Fitting a nanobody to a DUF1828 domain

A surface that mixes charged and hydrophobic side chains poses a chemical problem: covering it also takes water away from its charges. Here that surface is a largely helical site on a DUF1828 domain-containing protein from Clostridiales bacterium 43-6, and the binder is a nanobody. Every structure is computed, and every verdict on binding comes from a predicted interface rather than a measurement.

Target: MDMRISKINNDDGSIELYFEGIGHWDDCELIINILVNENQCLVINENDMITDKDVFMKFKDIEFLLRHDYMLGNFLYTTNKSDFSTLEYLANNVIESIKVKFDNIQK

Starting nanobody: QVQLQESGGGLVQAGGSLRLSCAASGSVSDSFRVTWYRQAPGKQREWVATMDERGKIKYASSVEGRFTLSRDNAKNTVYLQMNSLKPEDTAVYYCNLYFIGFDYWGQGTQVTVSS

This is the structural model for those sequences.
Amino acid sequence: MDMRISKINNDDGSIELYFEGIGHWDDCELIINILVNENQCLVINENDMITDKDVFMKFKDIEFLLRHDYMLGNFLYTTNKSDFSTLEYLANNVIESIKVKFDNIQK
Amino acid sequence: QVQLQESGGGLVQAGGSLRLSCAASGSVSDSFRVTWYRQAPGKQREWVATMDERGKIKYASSVEGRFTLSRDNAKNTVYLQMNSLKPEDTAVYYCNLYFIGFDYWGQGTQVTVSS
Repeated sequence: MDMRISKINNDDGSIELYFEGIGHWDDCELIINILVNENQCLVINENDMITDKDVFMKFKDIEFLLRHDYMLGNFLYTTNKSDFSTLEYLANNVIESIKVKFDNIQK
Repeated sequence: QVQLQESGGGLVQAGGSLRLSCAASGSVSDSFRVTWYRQAPGKQREWVATMDERGKIKYASSVEGRFTLSRDNAKNTVYLQMNSLKPEDTAVYYCNLYFIGFDYWGQGTQVTVSS
């Protein structure tokens, strides 16, 4: 399983962190579960659309978006570059948690 | 590897109750999406109920109000409580667990509801 985080810096100052290998719609709920239950995040609001899903989240004083895009997959989004290292920490924690869970299944 | 063990099926009178269990090996119960299906002889498999990774539960309209999903994380087991059973509920009941693109199935447990 080739799971990793890919970073994109947009010209408007926003940042996207993609969950490579876990980009399916069905995987979004697992990502939310790990952020909330293992990483002290809170869900502020959710918008489910036909092809996309927006989950507005909070970690301490930092607000960010978890988005599912039917073409691009699952990713974290923020307009604040000062929050980037924290979001990267959270994203890598999710990947590591899934890898551990996957290893437990394979044993 | 995850192994599934379904149990709790049997013969019961209409109006009675049964509790089905789906036990998974390993520590994966919180991370799995759990779905119950059923299949009567000569019919297509029918979706019954799903519990997602966040604990949100949905039921097929034919069973809503009569069936209840629950989870015991300490036992790594999901339960389907079936009340007010009808002859139409007669089927083999299958448990499915989903995790990041992988589906795991049990062998099924027979539920027979007599008049």

Numbering runs sequentially along each chain, without an antibody scheme. All substitutions are in the nanobody, and each trial is made on and compared with the best design so far.

Trial 1. In CDR1, R33 packs against the target's D26, forming a salt bridge and a hydrogen bond to its backbone. Is R33K beneficial, detrimental or neutral?

Prediction: Beneficial, and it is carried forward. Lysine keeps only the packing, while the binder's D52 now rests against target E29. These contacts do not explain the gain.

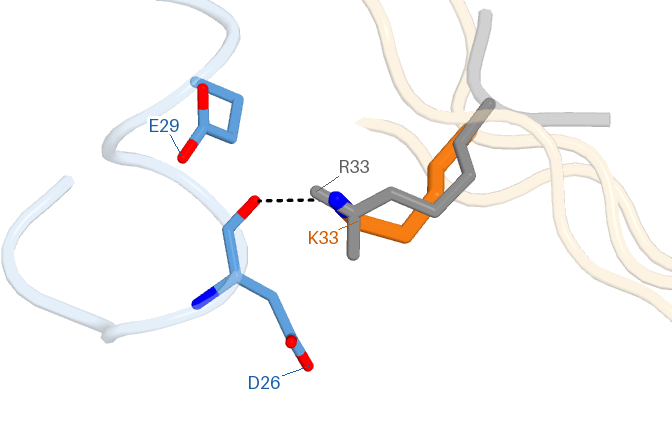
R33K near target D26 and E29, with the old side chain gray, the new one orange and target residues blue. Here and below, any dashes link polar atoms that lie close in one sampled model; the text follows the consensus of the predictions, so the two can differ.

Trial 2. In CDR2, D52 lies against the target's like-charged E29. In CDR3, F99 covers target L30, K101, F102 and I105, and Y104 grazes target I105 and Q106. With D52N, F99S and Y104P, is binding tightened or loosened?

Prediction: Greatly loosened, with no reliable docked structure. Serine probably leaves the hydrophobic patch uncovered, though the other substitutions may contribute.

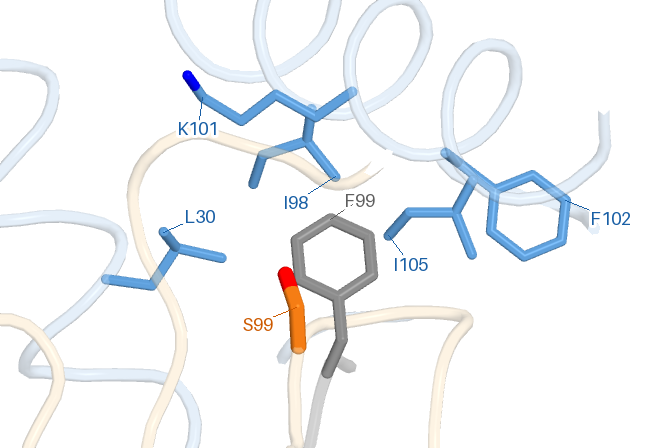
F99S laid onto the earlier pose, near target L30, I98, F102 and I105.

Trial 3. S31 in CDR1 only brushes target L30 and K101. Is the S31D variant a stronger binder?

Prediction: No, weaker. Aspartate packs on both and forms a salt bridge with that lysine, but it approaches the target's acidic E38, and the binder's E53 loses its backbone hydrogen bond to target N33. In this setting the costs seem to outweigh the bridge.

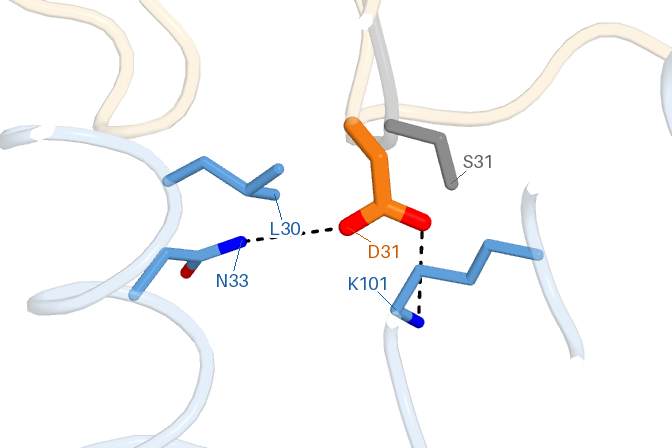
S31D near target L30, N33 and K101.

Trial 4. D52 faces target E29, F99 covers the patch around target I105, and the binder's F102 in CDR3 packs on target M1 and F102. Are D52N, F99Y and F102L likely to strengthen binding?

Prediction: No, they probably weaken it greatly, and the model finds no convincing pose. Burying a tyrosine hydroxyl may be costly, but D52N appears in both this setback and trial 2, so the blame cannot be assigned.

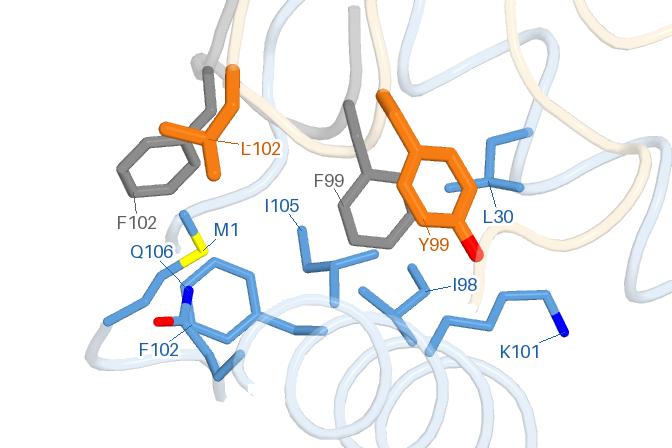
F99Y and F102L near target M1, L30, F102 and I105.

Trial 5. R54 in CDR2 packs on target E29 and I32 and forms salt bridges with target E29 and E46, despite the target's K53 nearby. Which label fits R54N: beneficial, detrimental or neutral?

Prediction: Strongly detrimental, with no dependable pose. Short, neutral asparagine cannot replace a long cation spanning two carboxylates, which suggests that this arginine is an anchor.

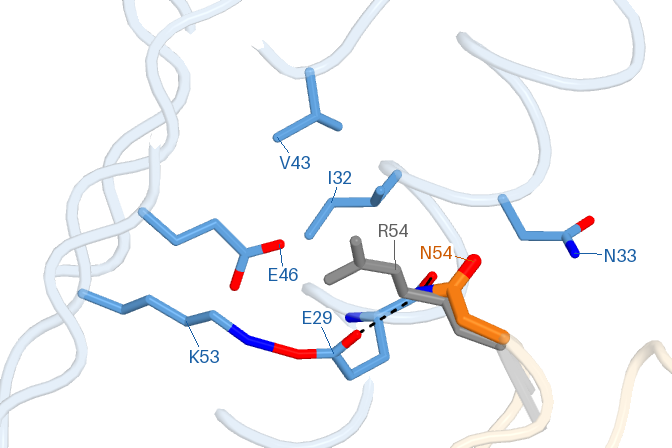
R54N near target E29, I32, E46 and K53.

Trial 6. E53 in CDR2 packs on target E29 and L30, with a backbone hydrogen bond to target N33. I100 in CDR3 contacts target M1, I22, I98 and F102, and the binder's F102 shares the first and last of these. Do E53I, I100L and F102Y tighten or loosen binding?

Prediction: Seemingly neither, so they are set aside. I53 keeps the packing but drops the hydrogen bond, L100 misses target I22, and Y102 keeps its partners. K33 gains a salt bridge to target D26. Gains and losses may cancel.

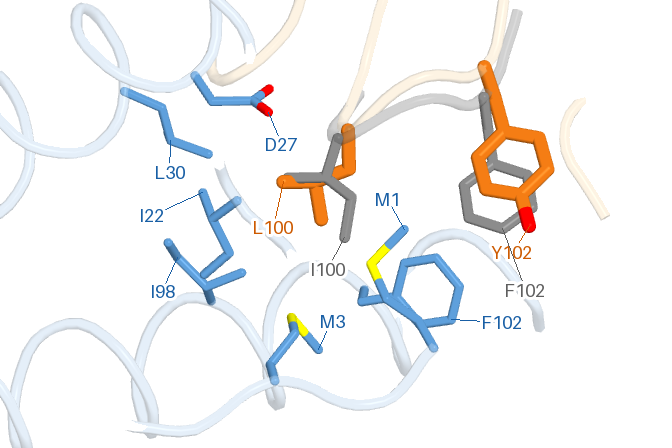
I100L and F102Y near target M1, I22, I98 and F102.

Trial 7. E53 still lies against target E29 and L30, its backbone bonded to target N33. Does E53I alone make a stronger binder?

Prediction: Yes, stronger, and it is kept. Isoleucine holds those contacts and adds target D26, with which K33 now forms a salt bridge. Replacing a carboxylate with hydrocarbon plausibly suits a spot between acids and a leucine.

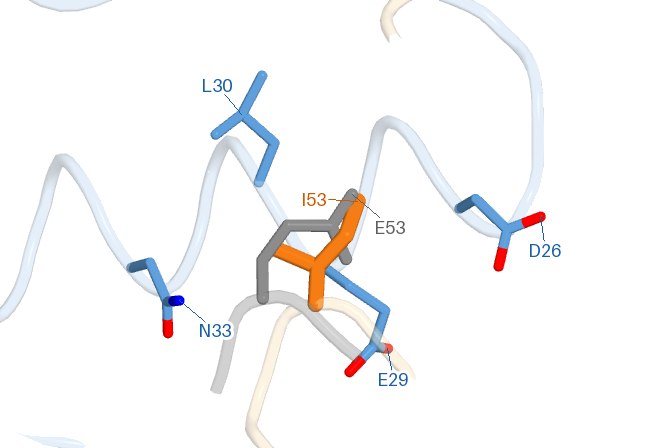
E53I near target D26, E29, L30 and N33.

Trial 8. S31 skims target L30 and K101, V34 in CDR1 has no steady contact, and the binder's F102 packs on target M1 and F102. Are S31D, V34I and F102Y likely to strengthen binding?

Prediction: No, probably neutral, and they are not kept. D31 again pairs with target K101, I34 gains no partner, and Y102 packs as phenylalanine did. Either ring appears workable there.

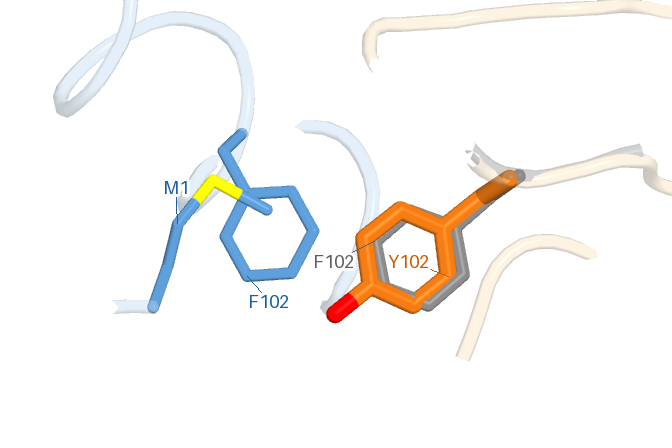
F102Y near target M1 and F102.

Trial 9. S31 lightly touches target L30 and K101, Y98 in CDR3 packs on target D26 and hydrogen-bonds to target D27, and I100 sits among hydrophobic side chains. Are S31L, Y98R and I100D beneficial, detrimental or neutral?

Prediction: Strongly detrimental, leaving no credible pose. Burying aspartate among nonpolar groups is a likely cause, though it is not tested alone.

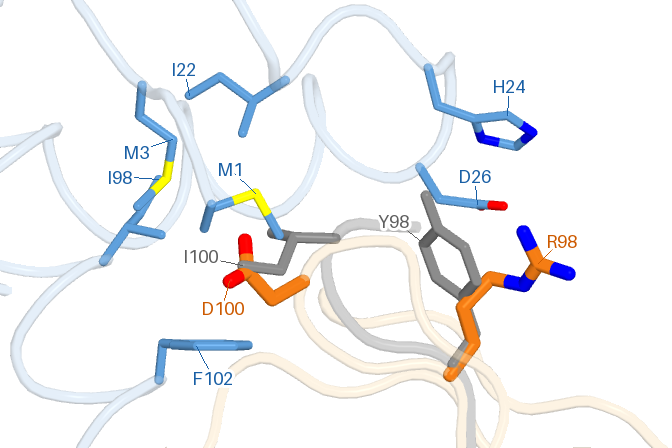
I100D and Y98R laid onto the earlier pose, near target I22, D26, I98 and F102.

Trial 10. F32 in CDR1 packs on target I105. With F32L, is binding tightened or loosened?

Prediction: Seemingly neither, and F32 stays. Leucine hardly reaches that isoleucine, while the binder's S25 gains a hydrogen bond to the backbone of target K107. The ring's contact may be minor, or the new bond may compensate.

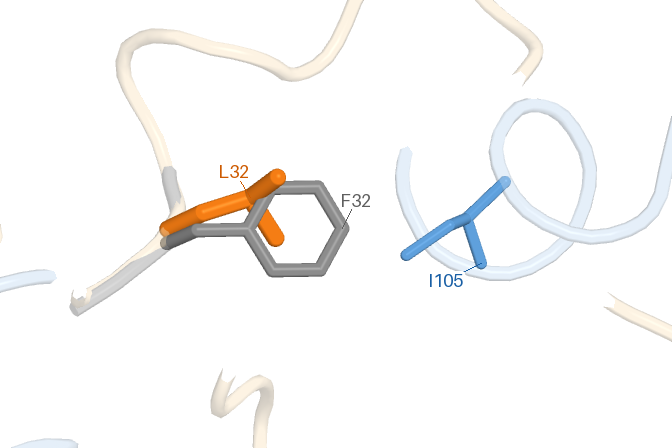
F32L near target I105.

Trial 11. The binder's Y98 engages target D26 and D27, while its I100 and F102 cover the cluster around target M1 and F102. Is the variant with Y98R, I100L and F102L a stronger binder?

Prediction: No, much weaker. R98 merely grazes target D26, with no salt bridge despite its charge. Neither leucine reaches target M1, and L100 also misses target I22. CDR3 appears to lose its fit at several points.

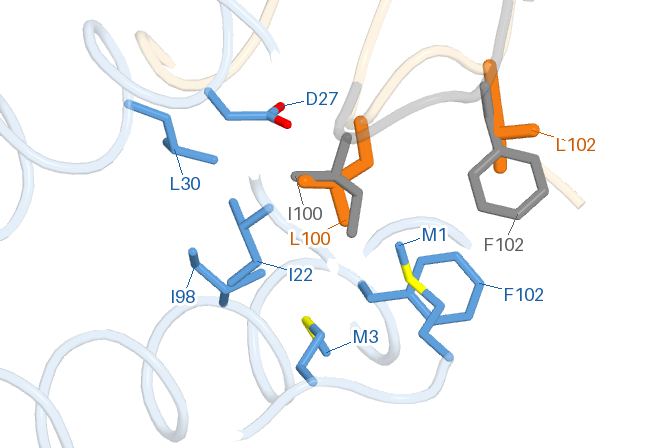
I100L and F102L near target M1, I22, I98 and F102.

Trial 12. I100 nestles among target M1, I22, I98 and F102. Is I100Y likely to strengthen binding?

Prediction: No, it probably weakens it greatly. Tyrosine trades target I22 for M3, and the binder's I53 loses its packing on target D26 and its hydrogen bond to target N33. Since leucine also misses target I22, this spot seems to select for isoleucine's shape.

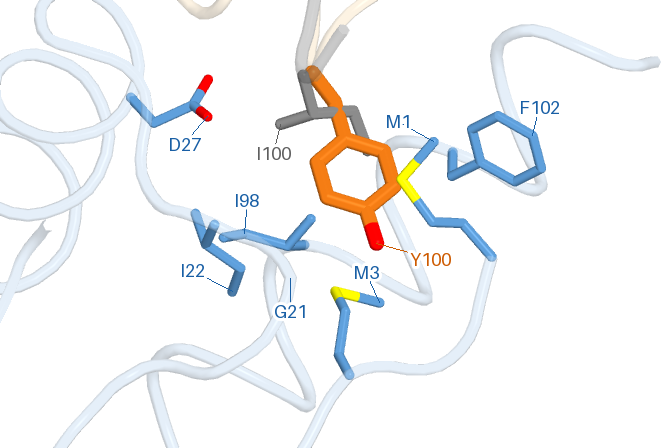
I100Y near target M1, M3, I22, I98 and F102.

Trial 13. G26 in CDR1 has no steady contact, S31 brushes target L30 and K101, and D52 sits near the target's acidic E29. Which label fits G26Q, S31D and D52A together: beneficial, detrimental or neutral?

Prediction: Strongly beneficial, and all are carried forward. Q26 packs on target I105, and the binder's Q1 engages target Q106 and K107. D31 pairs with target K101 and, like the binder's D30, hydrogen-bonds to target N33. Alanine removes a like-charge pairing, which may help, but its share is not isolated.

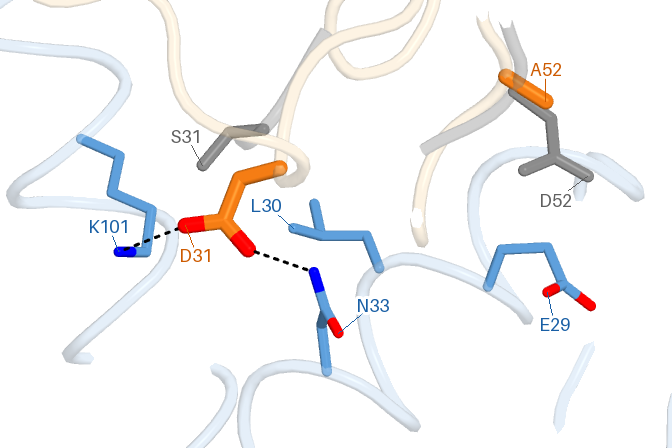
S31D and D52A near target E29, L30, N33 and K101.

Trial 14. D31 bonds to target K101 and N33, I53 packs on target D26, E29 and L30, and I100 occupies the hydrophobic cluster. Do D31Y, I53K and I100K tighten or loosen binding?

Prediction: They loosen it greatly, by the look of it, and no trustworthy pose remains. Losing the salt bridge and burying a lysine could both contribute.

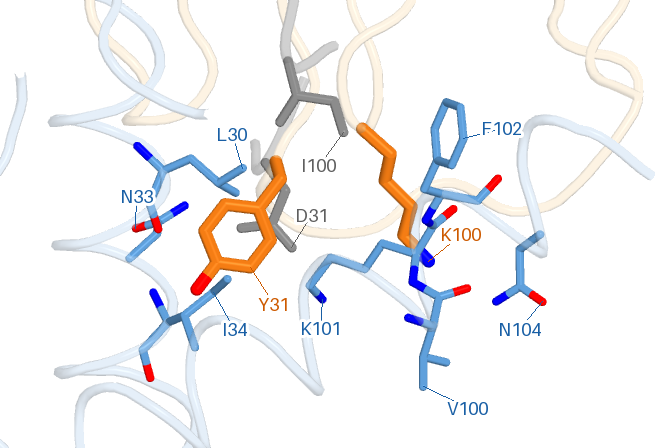
I100K and D31Y laid onto the earlier pose, near target L30, N33, K101 and F102.

Trial 15. Q26 rests on target I105. Is the Q26G variant a stronger binder?

Prediction: No, weaker. Glycine only skims target N104 and I105, and the binder's Q1 and V2 lose their backbone hydrogen bonds to target K107 and I105. Glutamine seems to help hold the nanobody's N-terminus against the target's C-terminus.

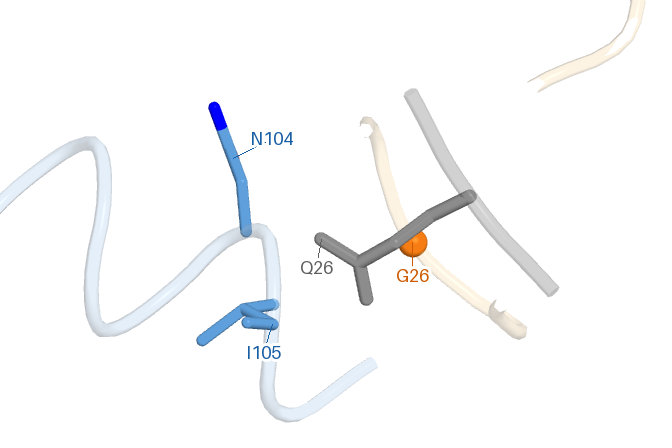
Q26G near target N104 and I105.

Trial 16. D30 in CDR1 hydrogen-bonds to target N33 through both backbone and side chain. Is D30Q likely to strengthen binding?

Prediction: No, it probably weakens it. Glutamine scarcely contacts that asparagine, and D31 loses its bond to it too. Despite new hydrogen bonds elsewhere, the shorter aspartate seems to position this loop better.

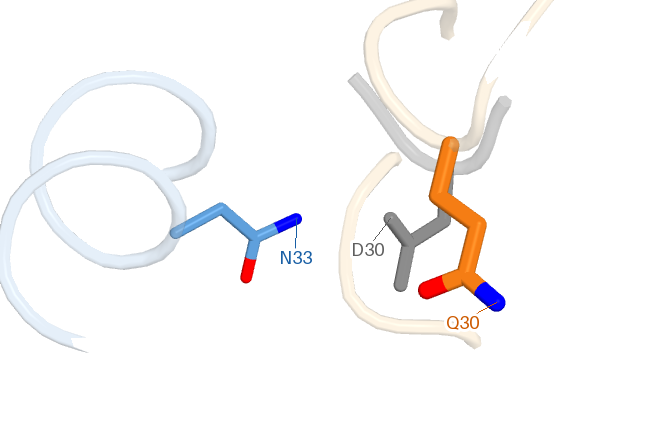
D30Q near target N33.

Trial 17. D31 packs on target L30, pairs with target K101 and hydrogen-bonds to target N33, close to target E38. Is D31S beneficial, detrimental or neutral?

Prediction: Detrimental. Serine gives up the salt bridge and hydrogen bond, and D30 also loses a bond to target N33. Aspartate hurts in trial 3 but helps here, with target E38 nearby both times, so its value may depend on neighbors that let it bond to target N33.

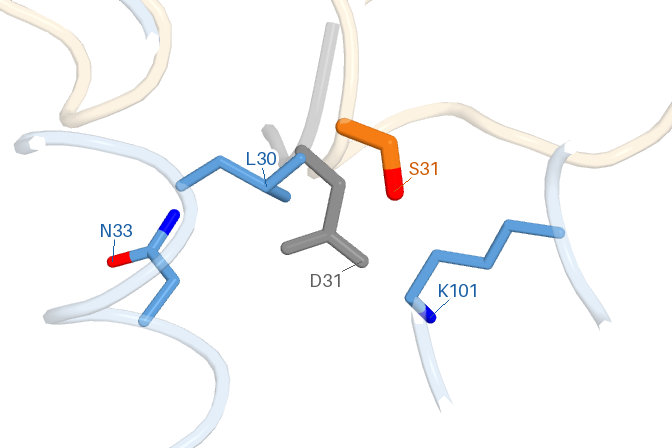
D31S near target L30, N33 and K101.

Trial 18. G101 in CDR3 lightly touches target D27. With G101L, is binding tightened or loosened?

Prediction: Loosened, by the look of it. Leucine only grazes target G21, while the binder's I100 trades target F102 for L30. Glycine may permit the turn that seats its neighbor.

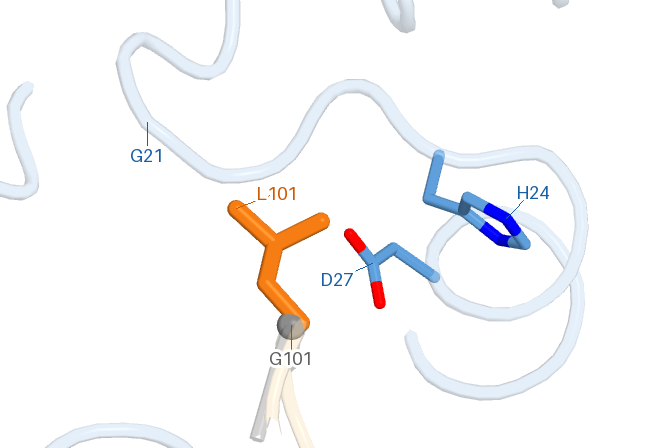
G101L near target G21, H24 and D27.

The best design overall comes from trial 13. It carries G26Q, S31D, R33K, D52A and E53I, and is predicted to bind far better than the starting nanobody.

Final nanobody: QVQLQESGGGLVQAGGSLRLSCAASQSVSDDFKVTWYRQAPGKQREWVATMAIRGKIKYASSVEGRFTLSRDNAKNTVYLQMNSLKPEDTAVYYCNLYFIGFDYWGQGTQVTVSS

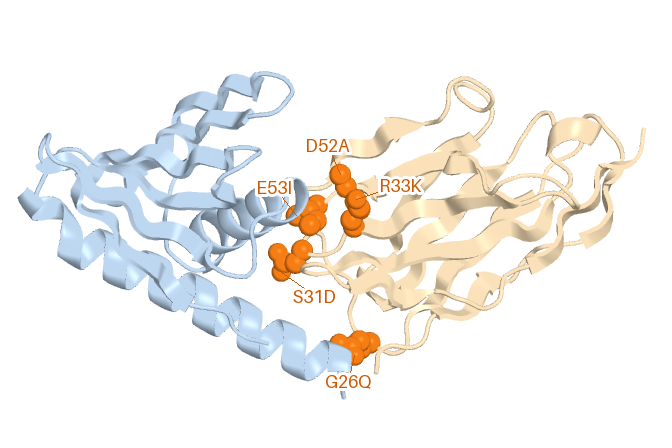
The final complex, with the target pale blue, the binder pale orange and side chains that differ from the start as orange spheres.

Against the target's hydrophobic patch of M1, I22, L30, I98, F102 and I105, the predictions favor isoleucine at binder position 100, glycine at 101, and rings at 99 and 102. Those rings, like the binder's Y98 beside target D27, are changed only in combinations, so their individual importance is less certain.

Along the target's acidic stretch, the predictions favor the binder's R54 bridging target E29 and E46, K33 beside target D26, and nonpolar I53, with A52 possibly helping. They also favor the binder's Q26 on target I105 and, in that setting, its D30 and D31 bonded to target N33, with D31 paired to target K101.

They argue against shortening and neutralizing the binder's R54, placing tyrosine or probably any charge at position 100, adding bulk at 101, and assuming that a new salt bridge helps regardless of its neighbors.